# Design review: a nanobody against ribosomal protein uS8

The surface covered by this nanobody was a patch of strands and loops on the small ribosomal subunit protein uS8 from Solibacter usitatus, where exposed hydrophobic side chains lay among serines and arginines. All structures and binding outcomes here are model predictions, and experiments might show something different.

Target: MTSDPIADMLTRVRNAIQARHPKVDVPASKLKAEIARILKEEGYITNFKVAEEGAKKTIKIYLKYANNNSPVISAIERVSRPGCRVYVGQTDIPRVLGGMGINILTTPRGVMTGRDAHKEHLGGEILCRVW

Starting nanobody: QVQLQESGGGLVQPGGSLRLSCAASGSVDSSYIMGWYRQDPGKGRELVALIFPDGNTKYAGSVKGRFTISRDNAKNTVYLEMSSLKPEDTAVYYCNAVKFLEGLGADEFWGQGTQVTVSS

Predicted complex (target, then binder):
């Protein structure tokens, strides 16, 4: 039983990167697919696909490595978690490493980066940060 | 007490080279993400380069291919090798160290800055 499915996704991604795997599978959900979409749009992963395997849906995440086999994702961390949620207003969204990294938020208008939430004058819950 | 001390700035002609150093001490160790930022008068600080605990590096697009960040863990020192310098590289350069904690917490330190001037 997984008490934090988002933390589970991020751990699977982190472990796969540490092992230099070309892809990683995670159990699908709408929220996880939205996180994967942001990762792709921000250039951290090559692609992702949602596949059905019987009654289950799986997100296949295709990991990205530079020419020297360095992972493009240097770190990916859970911020808000069950028992310790982290919410920020539009003006309180922190920058990650001077803008080199990103926050991924849920907002009233969907899942987006902290930079996009700031532009849209939205606050939200910080799901994770990536750099 | 100073946790980060920059050195190596100065006046250099366009096309020249400089090496900046940042000596870290106290609680700042190899587990920190180290970086260089720069600031023009009247503007915000902009990221220049980062080096991560695993040795991976990232660069701002404006300096990629010209600047190299490196770390000597034995000396607890971070370097920025700057080559093919341009007048637009003129700024105060700041060393930064950060370690992210749970939630929004972070241990972060800044140096005092060192001036780099690229002018004929």
């Amino acid at each position: 039983m997984t008490s934090d499915p988002i933390a589970d996704m991020l751990t699977r991604v982190r472990n796969a990167i540490q092992a230099r795997h070309p892809k990683v599978d995670v159990p699908a959900s709408k929220l996880k697919a939205e996180i994967a979409r942001i990762l792709k749009e921000e250039g951290y992963i090559t692609n992702f696909k949602v596949a059905e395997e019987g009654a289950k849906k799986t997100i296949k995440i295709y990991l990205k490595y530079a020419n020297n086999n360095s992972p493009v994702i240097s770190a990916i961390e859970r911020v808000s978690r069950p028992g310790c949620r982290v919410y920020v207003g539009q003006t309180d969204i922190p920058r990650v490493l001077g803008g080199m990294g990103i926050n991924i938020l849920t907002t009233p208008r969907g899942v987006m980066t902290g930079r996009d939430a700031h532009k849209e004058h939205l606050g939200g819950e910080i799901l994770c940060r990536v750099w | 007490q100073v946790q980060l001390q920059e050195s190596g700035g100065g006046l250099v002609q366009p096309g020249g080279s400089l090496r900046l150093s940042c000596a870290a001490s106290g609680s700042v160790d190899s587990s920190y993400i180290m970086g260089w930022y720069r600031q023009d008068p009247g503007k915000g600080r902009e990221l220049v380069a980062l080096i991560f605990p695993d040795g991976n590096t990232k660069y701002a697009g404006s300096v990629k291919g010209r600047f190299t960040i490196s770390r000597d863990n034995a000396k607890n020192t971070v370097y920025l090798e700057m080559s093919s310098l341009k007048p637009e590289d003129t700024a105060v350069y700041y060393c930064n160290a950060v370690k992210f904690l749970e939630g929004l917490g972070a241990d972060e330190f800044w140096g005092q800055g060192t001036q780099v001037t690229v002018s004929s």

Numbering runs sequentially along each chain and follows no antibody scheme. At the start, the binder's Ile33, Leu50, Phe52 and Phe100 gathered around the target's Leu97 and Trp131, while its Leu47, Leu50 and Lys58 covered the target's Met100. The binder's CDR2 loop hydrogen-bonded to the target's Ser74, and its CDR3 reached the target's Arg81, Val86 and Arg129.

A script chose the changes, all in the binder. Each mutant was built on the best design so far, called the baseline, and its changes were kept only if it outperformed that design.

## 1. p.Phe52Tyr and p.Phe100Tyr

With p.Phe52Tyr and p.Phe100Tyr, the binder was predicted to bind more avidly than the starting design. In CDR2, Tyr52 kept the old ring's contacts with the target's Ser74, Leu97 and Trp131. In CDR3, Tyr100 still lay against the target's Leu97, Arg129 and Trp131, and it added contact with Val96 and a hydrogen bond to the Leu97 backbone. Tyrosine offers a hydroxyl without giving up the ring, though either change could have supplied the gain. This mutant became the baseline.

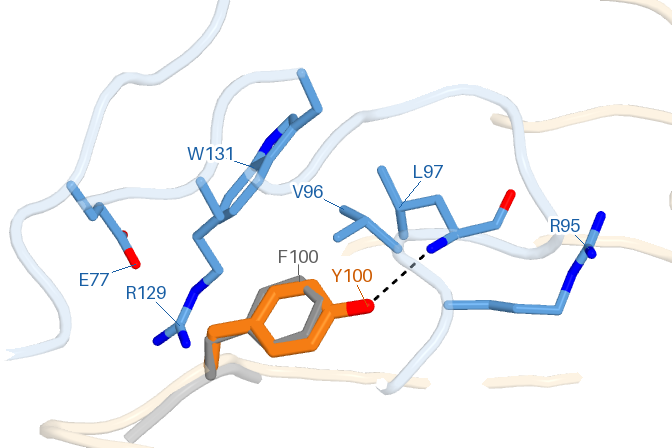
The p.Phe100Tyr change near the target's Val96, Leu97, Arg129 and Trp131, with the old side chain gray, the new one orange and target residues blue. Throughout, dashed lines are the polar contacts of just the one model drawn; the text goes by what most predictions agree on, which may be fewer bonds.

## 2. p.Ile33Gly and p.Gly103Arg

The mutant carrying p.Ile33Gly and p.Gly103Arg was expected to bind far more weakly than the baseline, and it could not be placed reliably on the target. Glycine removed the CDR1 side chain that had met the target's Leu97 and Trp131. The backbone of the binder's Gly103 had hydrogen-bonded to the target's Arg129, so arginine there may have brought unwelcome bulk and like charge.

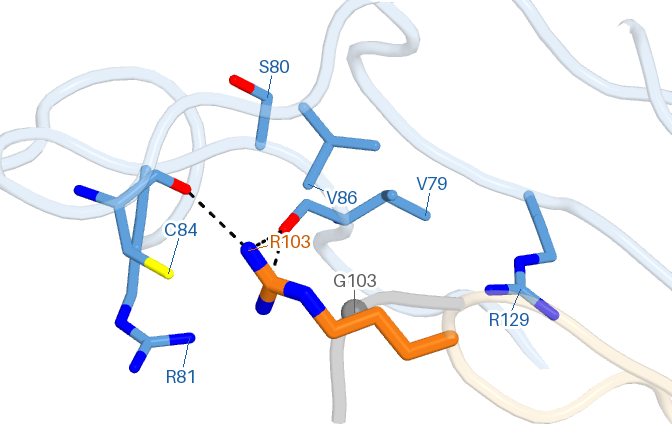
The p.Gly103Arg change with the target's Arg81, Val86 and Arg129.

## 3. p.Tyr52Leu and p.Leu104Phe

Together, p.Tyr52Leu and p.Leu104Phe rendered the binder far less potent than the baseline in the predictions. Leu52 lost the target's Leu97 and only grazed Ser74 and Trp131, whereas Phe104 in CDR3 still rested on the target's Val86. The visible damage was at position 52, where leucine probably could not cover the same surface as a flat ring.

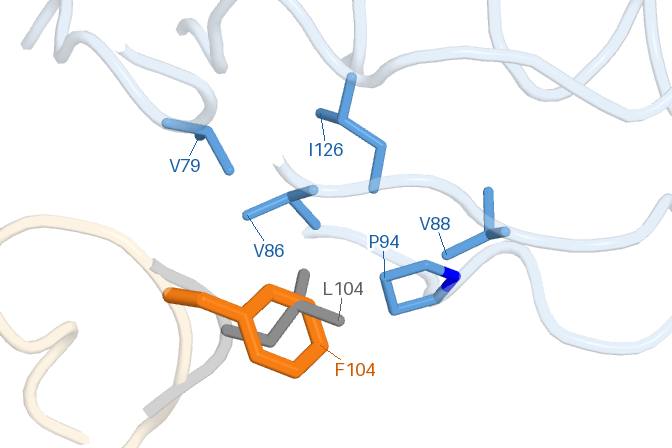
The p.Leu104Phe change with the target's Val79, Val86, Val88, Pro94 and Ile126.

## 4. p.Pro53Thr and p.Tyr100Phe

The binder with p.Pro53Thr and p.Tyr100Phe was modelled as binding more avidly than the baseline. Neither residue at position 53 held a lasting contact with the target. Phe100 gave up the target's Val96 and the hydrogen bond to Leu97, but kept its ring against Leu97, Arg129 and Trp131.

New hydrogen bonds appeared in CDR2, from the binder's Asp54 to the target's Ser74 and from its Asn56 to the backbone of the target's Pro71. Removing the rigid proline may have let the loop settle, although the changes were not separated. Both were carried forward.

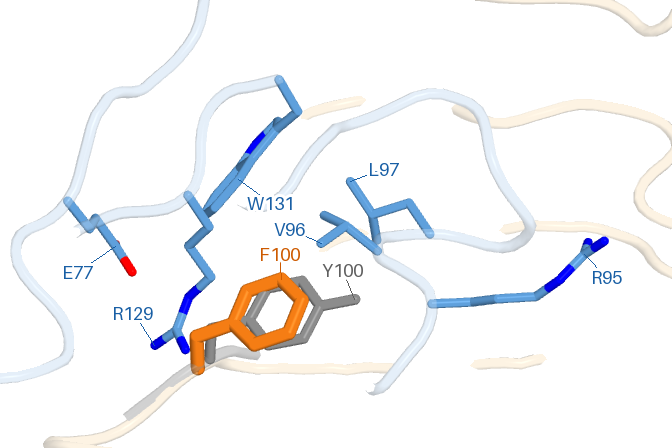
The p.Tyr100Phe change with the target's Val96, Leu97, Arg129 and Trp131.

## 5. p.Ile33Tyr and p.Leu50Ser

The p.Ile33Tyr and p.Leu50Ser mutant was expected to bind much more weakly than the baseline. Tyr33 retained the target's Leu97 and Trp131 and hydrogen-bonded to the latter, and the binder's Leu104 gained the target's Pro94. However, Ser50 in CDR2 no longer reached the target's Leu97 or Met100, and the binder's Asp54 lost its bond to Ser74. The new contacts apparently could not repay these losses, which included the cover over a hydrophobic patch.

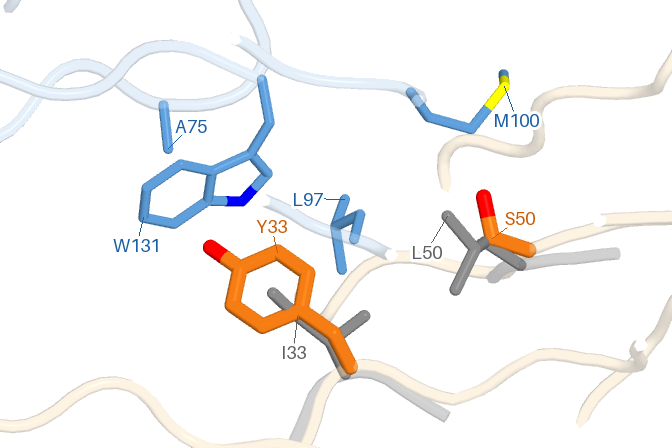
The p.Ile33Tyr and p.Leu50Ser changes with the target's Leu97, Met100 and Trp131.

## 6. p.Ile33Leu and p.Tyr59Pro

Combining p.Ile33Leu and p.Tyr59Pro left the binder's computed potency far below the baseline's, with no dependable model of the complex. Leucine moved the branch point of a side chain that had fitted against the target's Leu97 and Trp131. Tyr59 had only brushed the target's Met100, but proline lacks a backbone amide hydrogen and might have disturbed the strand leaving CDR2.

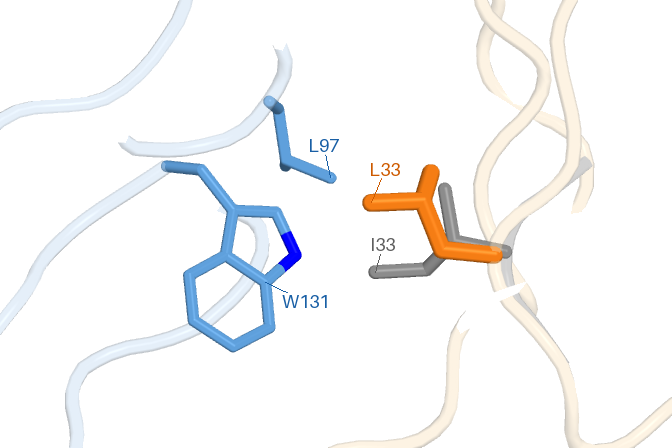
The p.Ile33Leu change, laid onto the earlier design's pose, with the target's Leu97 and Trp131.

## 7. p.Leu50Ile and p.Tyr52Pro

With p.Leu50Ile and p.Tyr52Pro, the binder was predicted to bind less avidly than the baseline. Ile50 preserved contact with the target's Leu97 and Met100, while Pro52 kept Ser74 and Trp131 but lost Leu97. Retaining most of the nonpolar contact may explain why the setback was milder than the earlier ones.

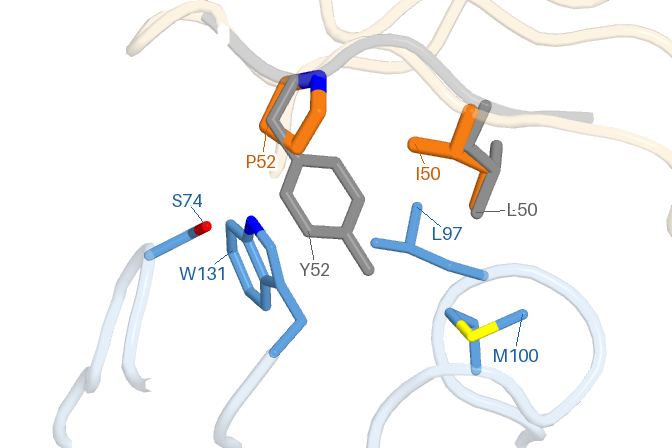
The p.Tyr52Pro and p.Leu50Ile changes with the target's Ser74, Leu97, Met100 and Trp131.

## 8. p.Tyr52Arg and p.Gly103Gln

The mutant with p.Tyr52Arg and p.Gly103Gln was expected to bind far more weakly than the baseline, and its placement was uncertain. Arginine put a flexible, charged chain where a ring had met the target's Leu97 and Trp131. Glutamine, like the arginine in mutant 2, replaced the glycine bonded to the target's Arg129. Since glutamine is neutral, any problem shared at position 103 was more plausibly bulk or backbone geometry than charge.

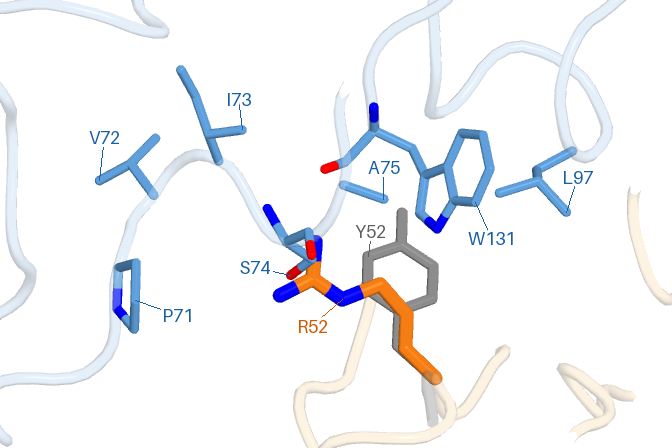
The p.Tyr52Arg change, laid onto the earlier design's pose, with the target's Ser74, Leu97 and Trp131.

## 9. p.Ile33Phe and p.Phe100Pro

The changes p.Ile33Phe and p.Phe100Pro lowered predicted potency sharply from the baseline, and no trustworthy binding arrangement emerged. Both original residues had touched the target's Leu97 and Trp131, and Phe100 had also met Arg129. A ring at position 33 may have crowded that cluster, while proline removed the CDR3 ring and constrained the loop.

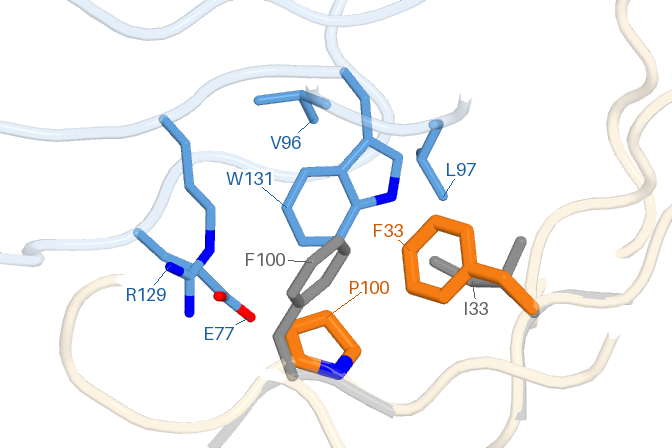
The p.Phe100Pro and p.Ile33Phe changes, laid onto the earlier design's pose, with the target's Leu97, Arg129 and Trp131.

## 10. p.Leu50Met and p.Asp54Thr

The binder with p.Leu50Met and p.Asp54Thr was modelled as binding far less avidly than the baseline. Met50 kept the target's Leu97 but lost Met100, and Thr54 only skimmed the target's Ser74, to which aspartate had hydrogen-bonded. The substitutes stayed hydrophobic and polar respectively, which suggested that shape and reach mattered as well as chemical class.

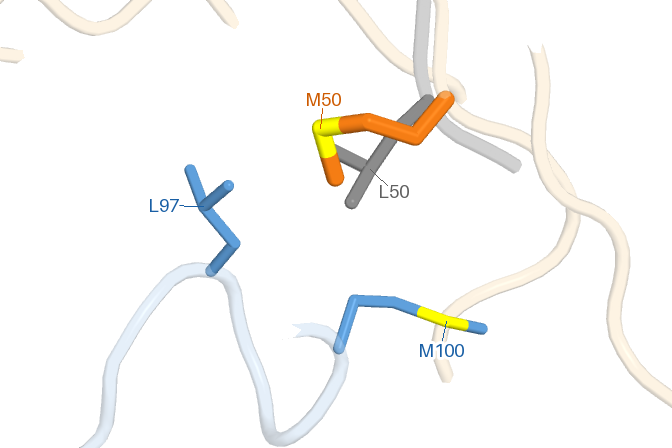
The p.Leu50Met change with the target's Leu97 and Met100.

## 11. p.Tyr59Phe and p.Ala106Lys

The p.Tyr59Phe and p.Ala106Lys mutant was expected to bind more tightly than the baseline. Phe59 remained only marginally in touch with the target's Met100, and position 106 in CDR3 made no consistent contact before or after. The contacts therefore did not explain the gain. Both changes entered the baseline.

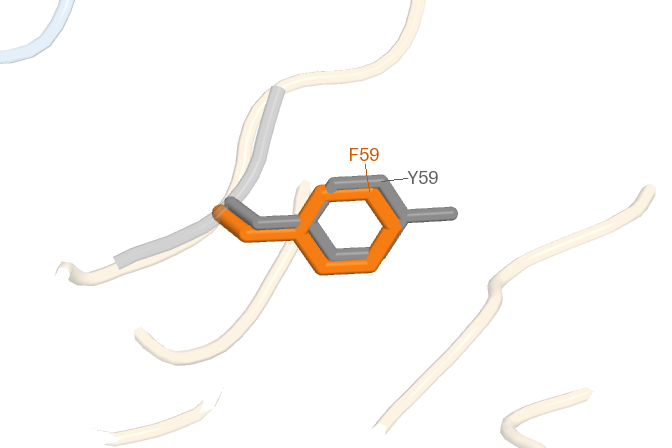
The p.Tyr59Phe change, with no target residue close enough to be drawn.

## 12. p.Ile33Leu and p.Phe100Tyr

Pairing p.Ile33Leu with p.Phe100Tyr made the binder far less potent than the baseline in the model, which found no reliable placement for it. Both positions had bordered the target's Leu97 and Trp131. Tyr100 had been accommodated in mutant 1, whereas Leu33 had also featured in the steep loss of mutant 6. Suspicion thus fell on the leucine, though the backgrounds differed.

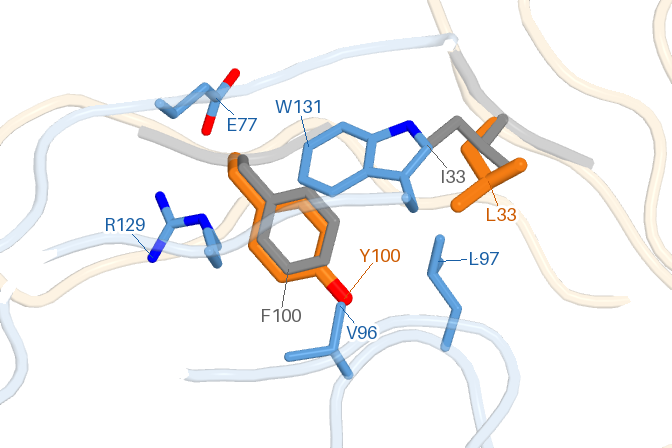
The p.Phe100Tyr and p.Ile33Leu changes, laid onto the earlier design's pose, with the target's Leu97, Arg129 and Trp131.

## 13. p.Tyr52Leu and p.Asn56Tyr

With p.Tyr52Leu and p.Asn56Tyr, the binder was predicted to bind much less avidly than the baseline. In the baseline, its Asn56 hydrogen-bonded to the target's Ser70, Ser74 and Pro71 backbone, and its Tyr52 lay on Ser74, Leu97 and Trp131. Neither replacement held on to the target, the binder shifted position, and its Asp54 left Ser74. CDR2 seemed to have lost both its polar and its aromatic footing.

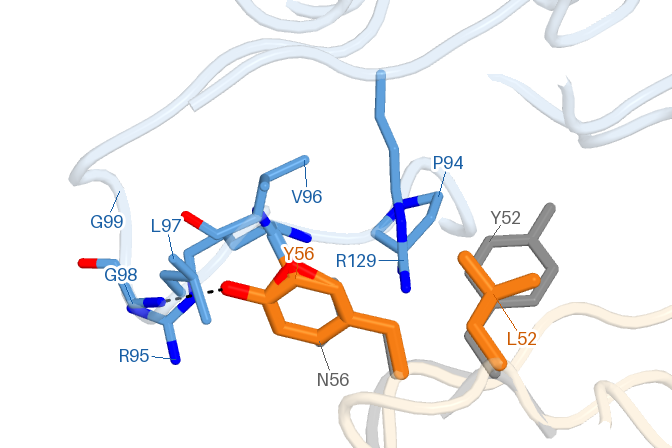
The p.Asn56Tyr and p.Tyr52Leu changes, with the old binder laid onto the new pose, near the target's Val96, Leu97, Gly98 and Arg129.

## 14. p.Val98Leu and p.Gly105Tyr

The mutant carrying p.Val98Leu and p.Gly105Tyr was expected to bind far more weakly than the baseline, and its position on the target was unresolved. The binder's Val98 had made only glancing contact with the target's Leu97, as had its Gly105 with Arg129. Such slight contacts explained little, but the larger side chains may have distorted CDR3.

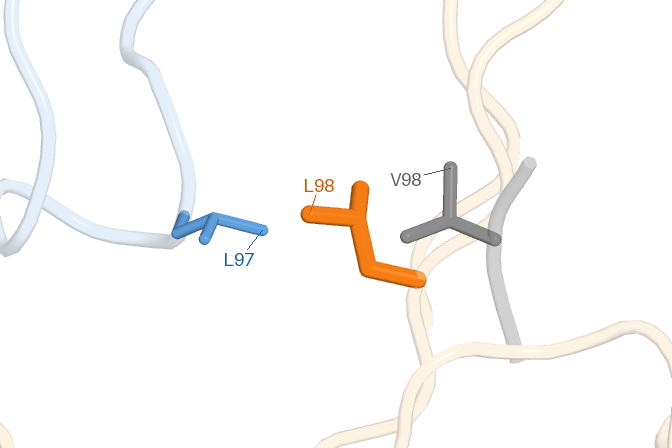
The p.Val98Leu change with the target's Leu97.

## 15. p.Tyr52His and p.Lys58Arg

Introducing p.Tyr52His and p.Lys58Arg greatly reduced computed potency relative to the baseline. His52 kept the target's Ser74 and Trp131 and hydrogen-bonded to the latter, but lost Leu97. Arg58 in CDR2 stayed on the target's Met100 and bonded to the Val72 backbone, while the binder's Asp54 parted from Ser74. As in mutant 5, new hydrogen bonds apparently did not offset the lost nonpolar contact and Ser74 bond.

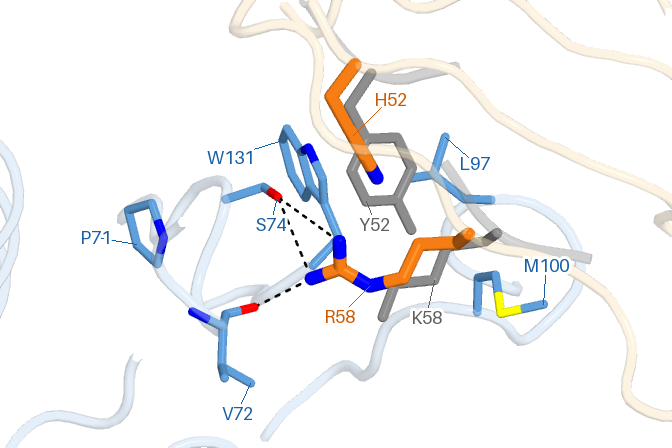
The p.Tyr52His and p.Lys58Arg changes with the target's Val72, Ser74, Leu97, Met100 and Trp131.

## 16. p.Tyr52Phe and p.Asn56Tyr

The binder with p.Tyr52Phe and p.Asn56Tyr was modelled as binding far less avidly than the baseline. Phe52 preserved the contacts with the target's Ser74, Leu97 and Trp131. Tyr56 merely leaned on the target's Ser70, without asparagine's hydrogen bonds, and the binder's Asp54 again lost Ser74. This pointed to position 56, where a bulky ring seemed a poor substitute for a compact amide that can both donate and accept hydrogen bonds.

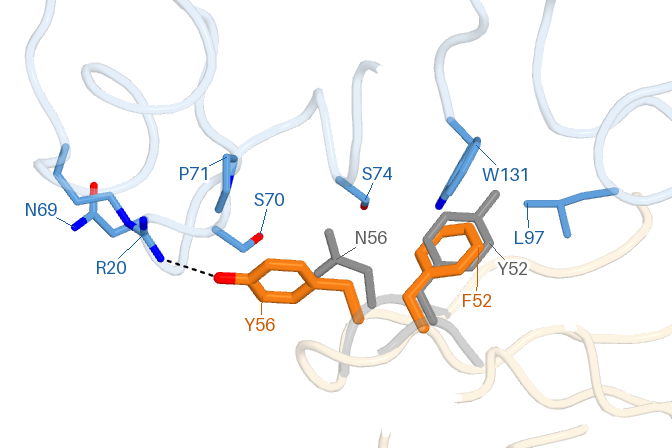
The p.Tyr52Phe and p.Asn56Tyr changes with the target's Ser70, Pro71, Ser74, Leu97 and Trp131.

## 17. p.Ile33Val and p.Leu101Asp

The p.Ile33Val and p.Leu101Asp mutant was expected to bind much more weakly than the baseline, and it yielded no credible bound structure. Valine shortened the side chain facing the target's Leu97 and Trp131. The binder's Leu101 had bonded to the target's Arg129 through its backbone, so a negative side chain there was not assured of a salt bridge and may have unsettled the loop.

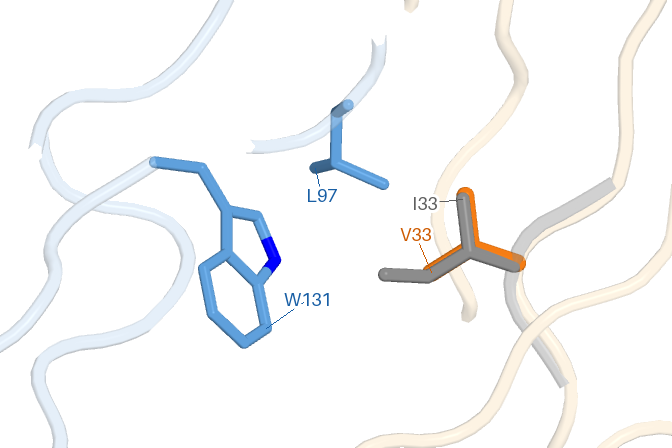
The p.Ile33Val change, laid onto the earlier design's pose, with the target's Leu97 and Trp131.

## The best design

Mutant 11 was the best overall, differing from the start by p.Phe52Tyr, p.Pro53Thr, p.Tyr59Phe and p.Ala106Lys. It was predicted to bind far better than the starting nanobody, and its interface was modelled with confidence.

Final nanobody: QVQLQESGGGLVQPGGSLRLSCAASGSVDSSYIMGWYRQDPGKGRELVALIYTDGNTKFAGSVKGRFTISRDNAKNTVYLEMSSLKPEDTAVYYCNAVKFLEGLGKDEFWGQGTQVTVSS

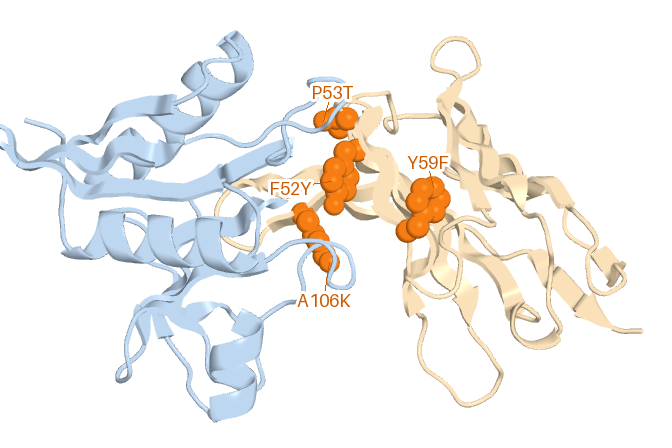
The whole final complex, with the target pale blue, the binder pale orange and the side chains that differ from the start as orange spheres.

## What this target wants from a binder

The predictions favored close hydrophobic cover of the target's Leu97, Trp131 and Met100. On the binder, that meant isoleucine at 33, leucine at 50, and tyrosine or phenylalanine at 52 and 100, supported by Leu47 and Lys58. Every mutant that replaced Ile33 or Leu50 fared worse, although each carried a second change.

Beside that core, they favored short polar side chains, with the binder's Asp54 and Asn56 bonded to the target's Ser74 and Asn56 also reaching Ser70 and Pro71. In CDR3, the best design kept backbone bonds from Leu101 and Gly103 to the target's Arg129, a salt bridge from Glu102 to Arg81, and Leu104 against Val86.

The predictions argued against bulk at binder positions 56 and 103, against enlarging Val98 and Gly105 together, and against trading nonpolar contact with the target's Leu97 for new hydrogen bonds. Every favored mutant preserved the hydrophobic core, pairing a phenylalanine–tyrosine swap with either another such swap or a change at a position outside the interface.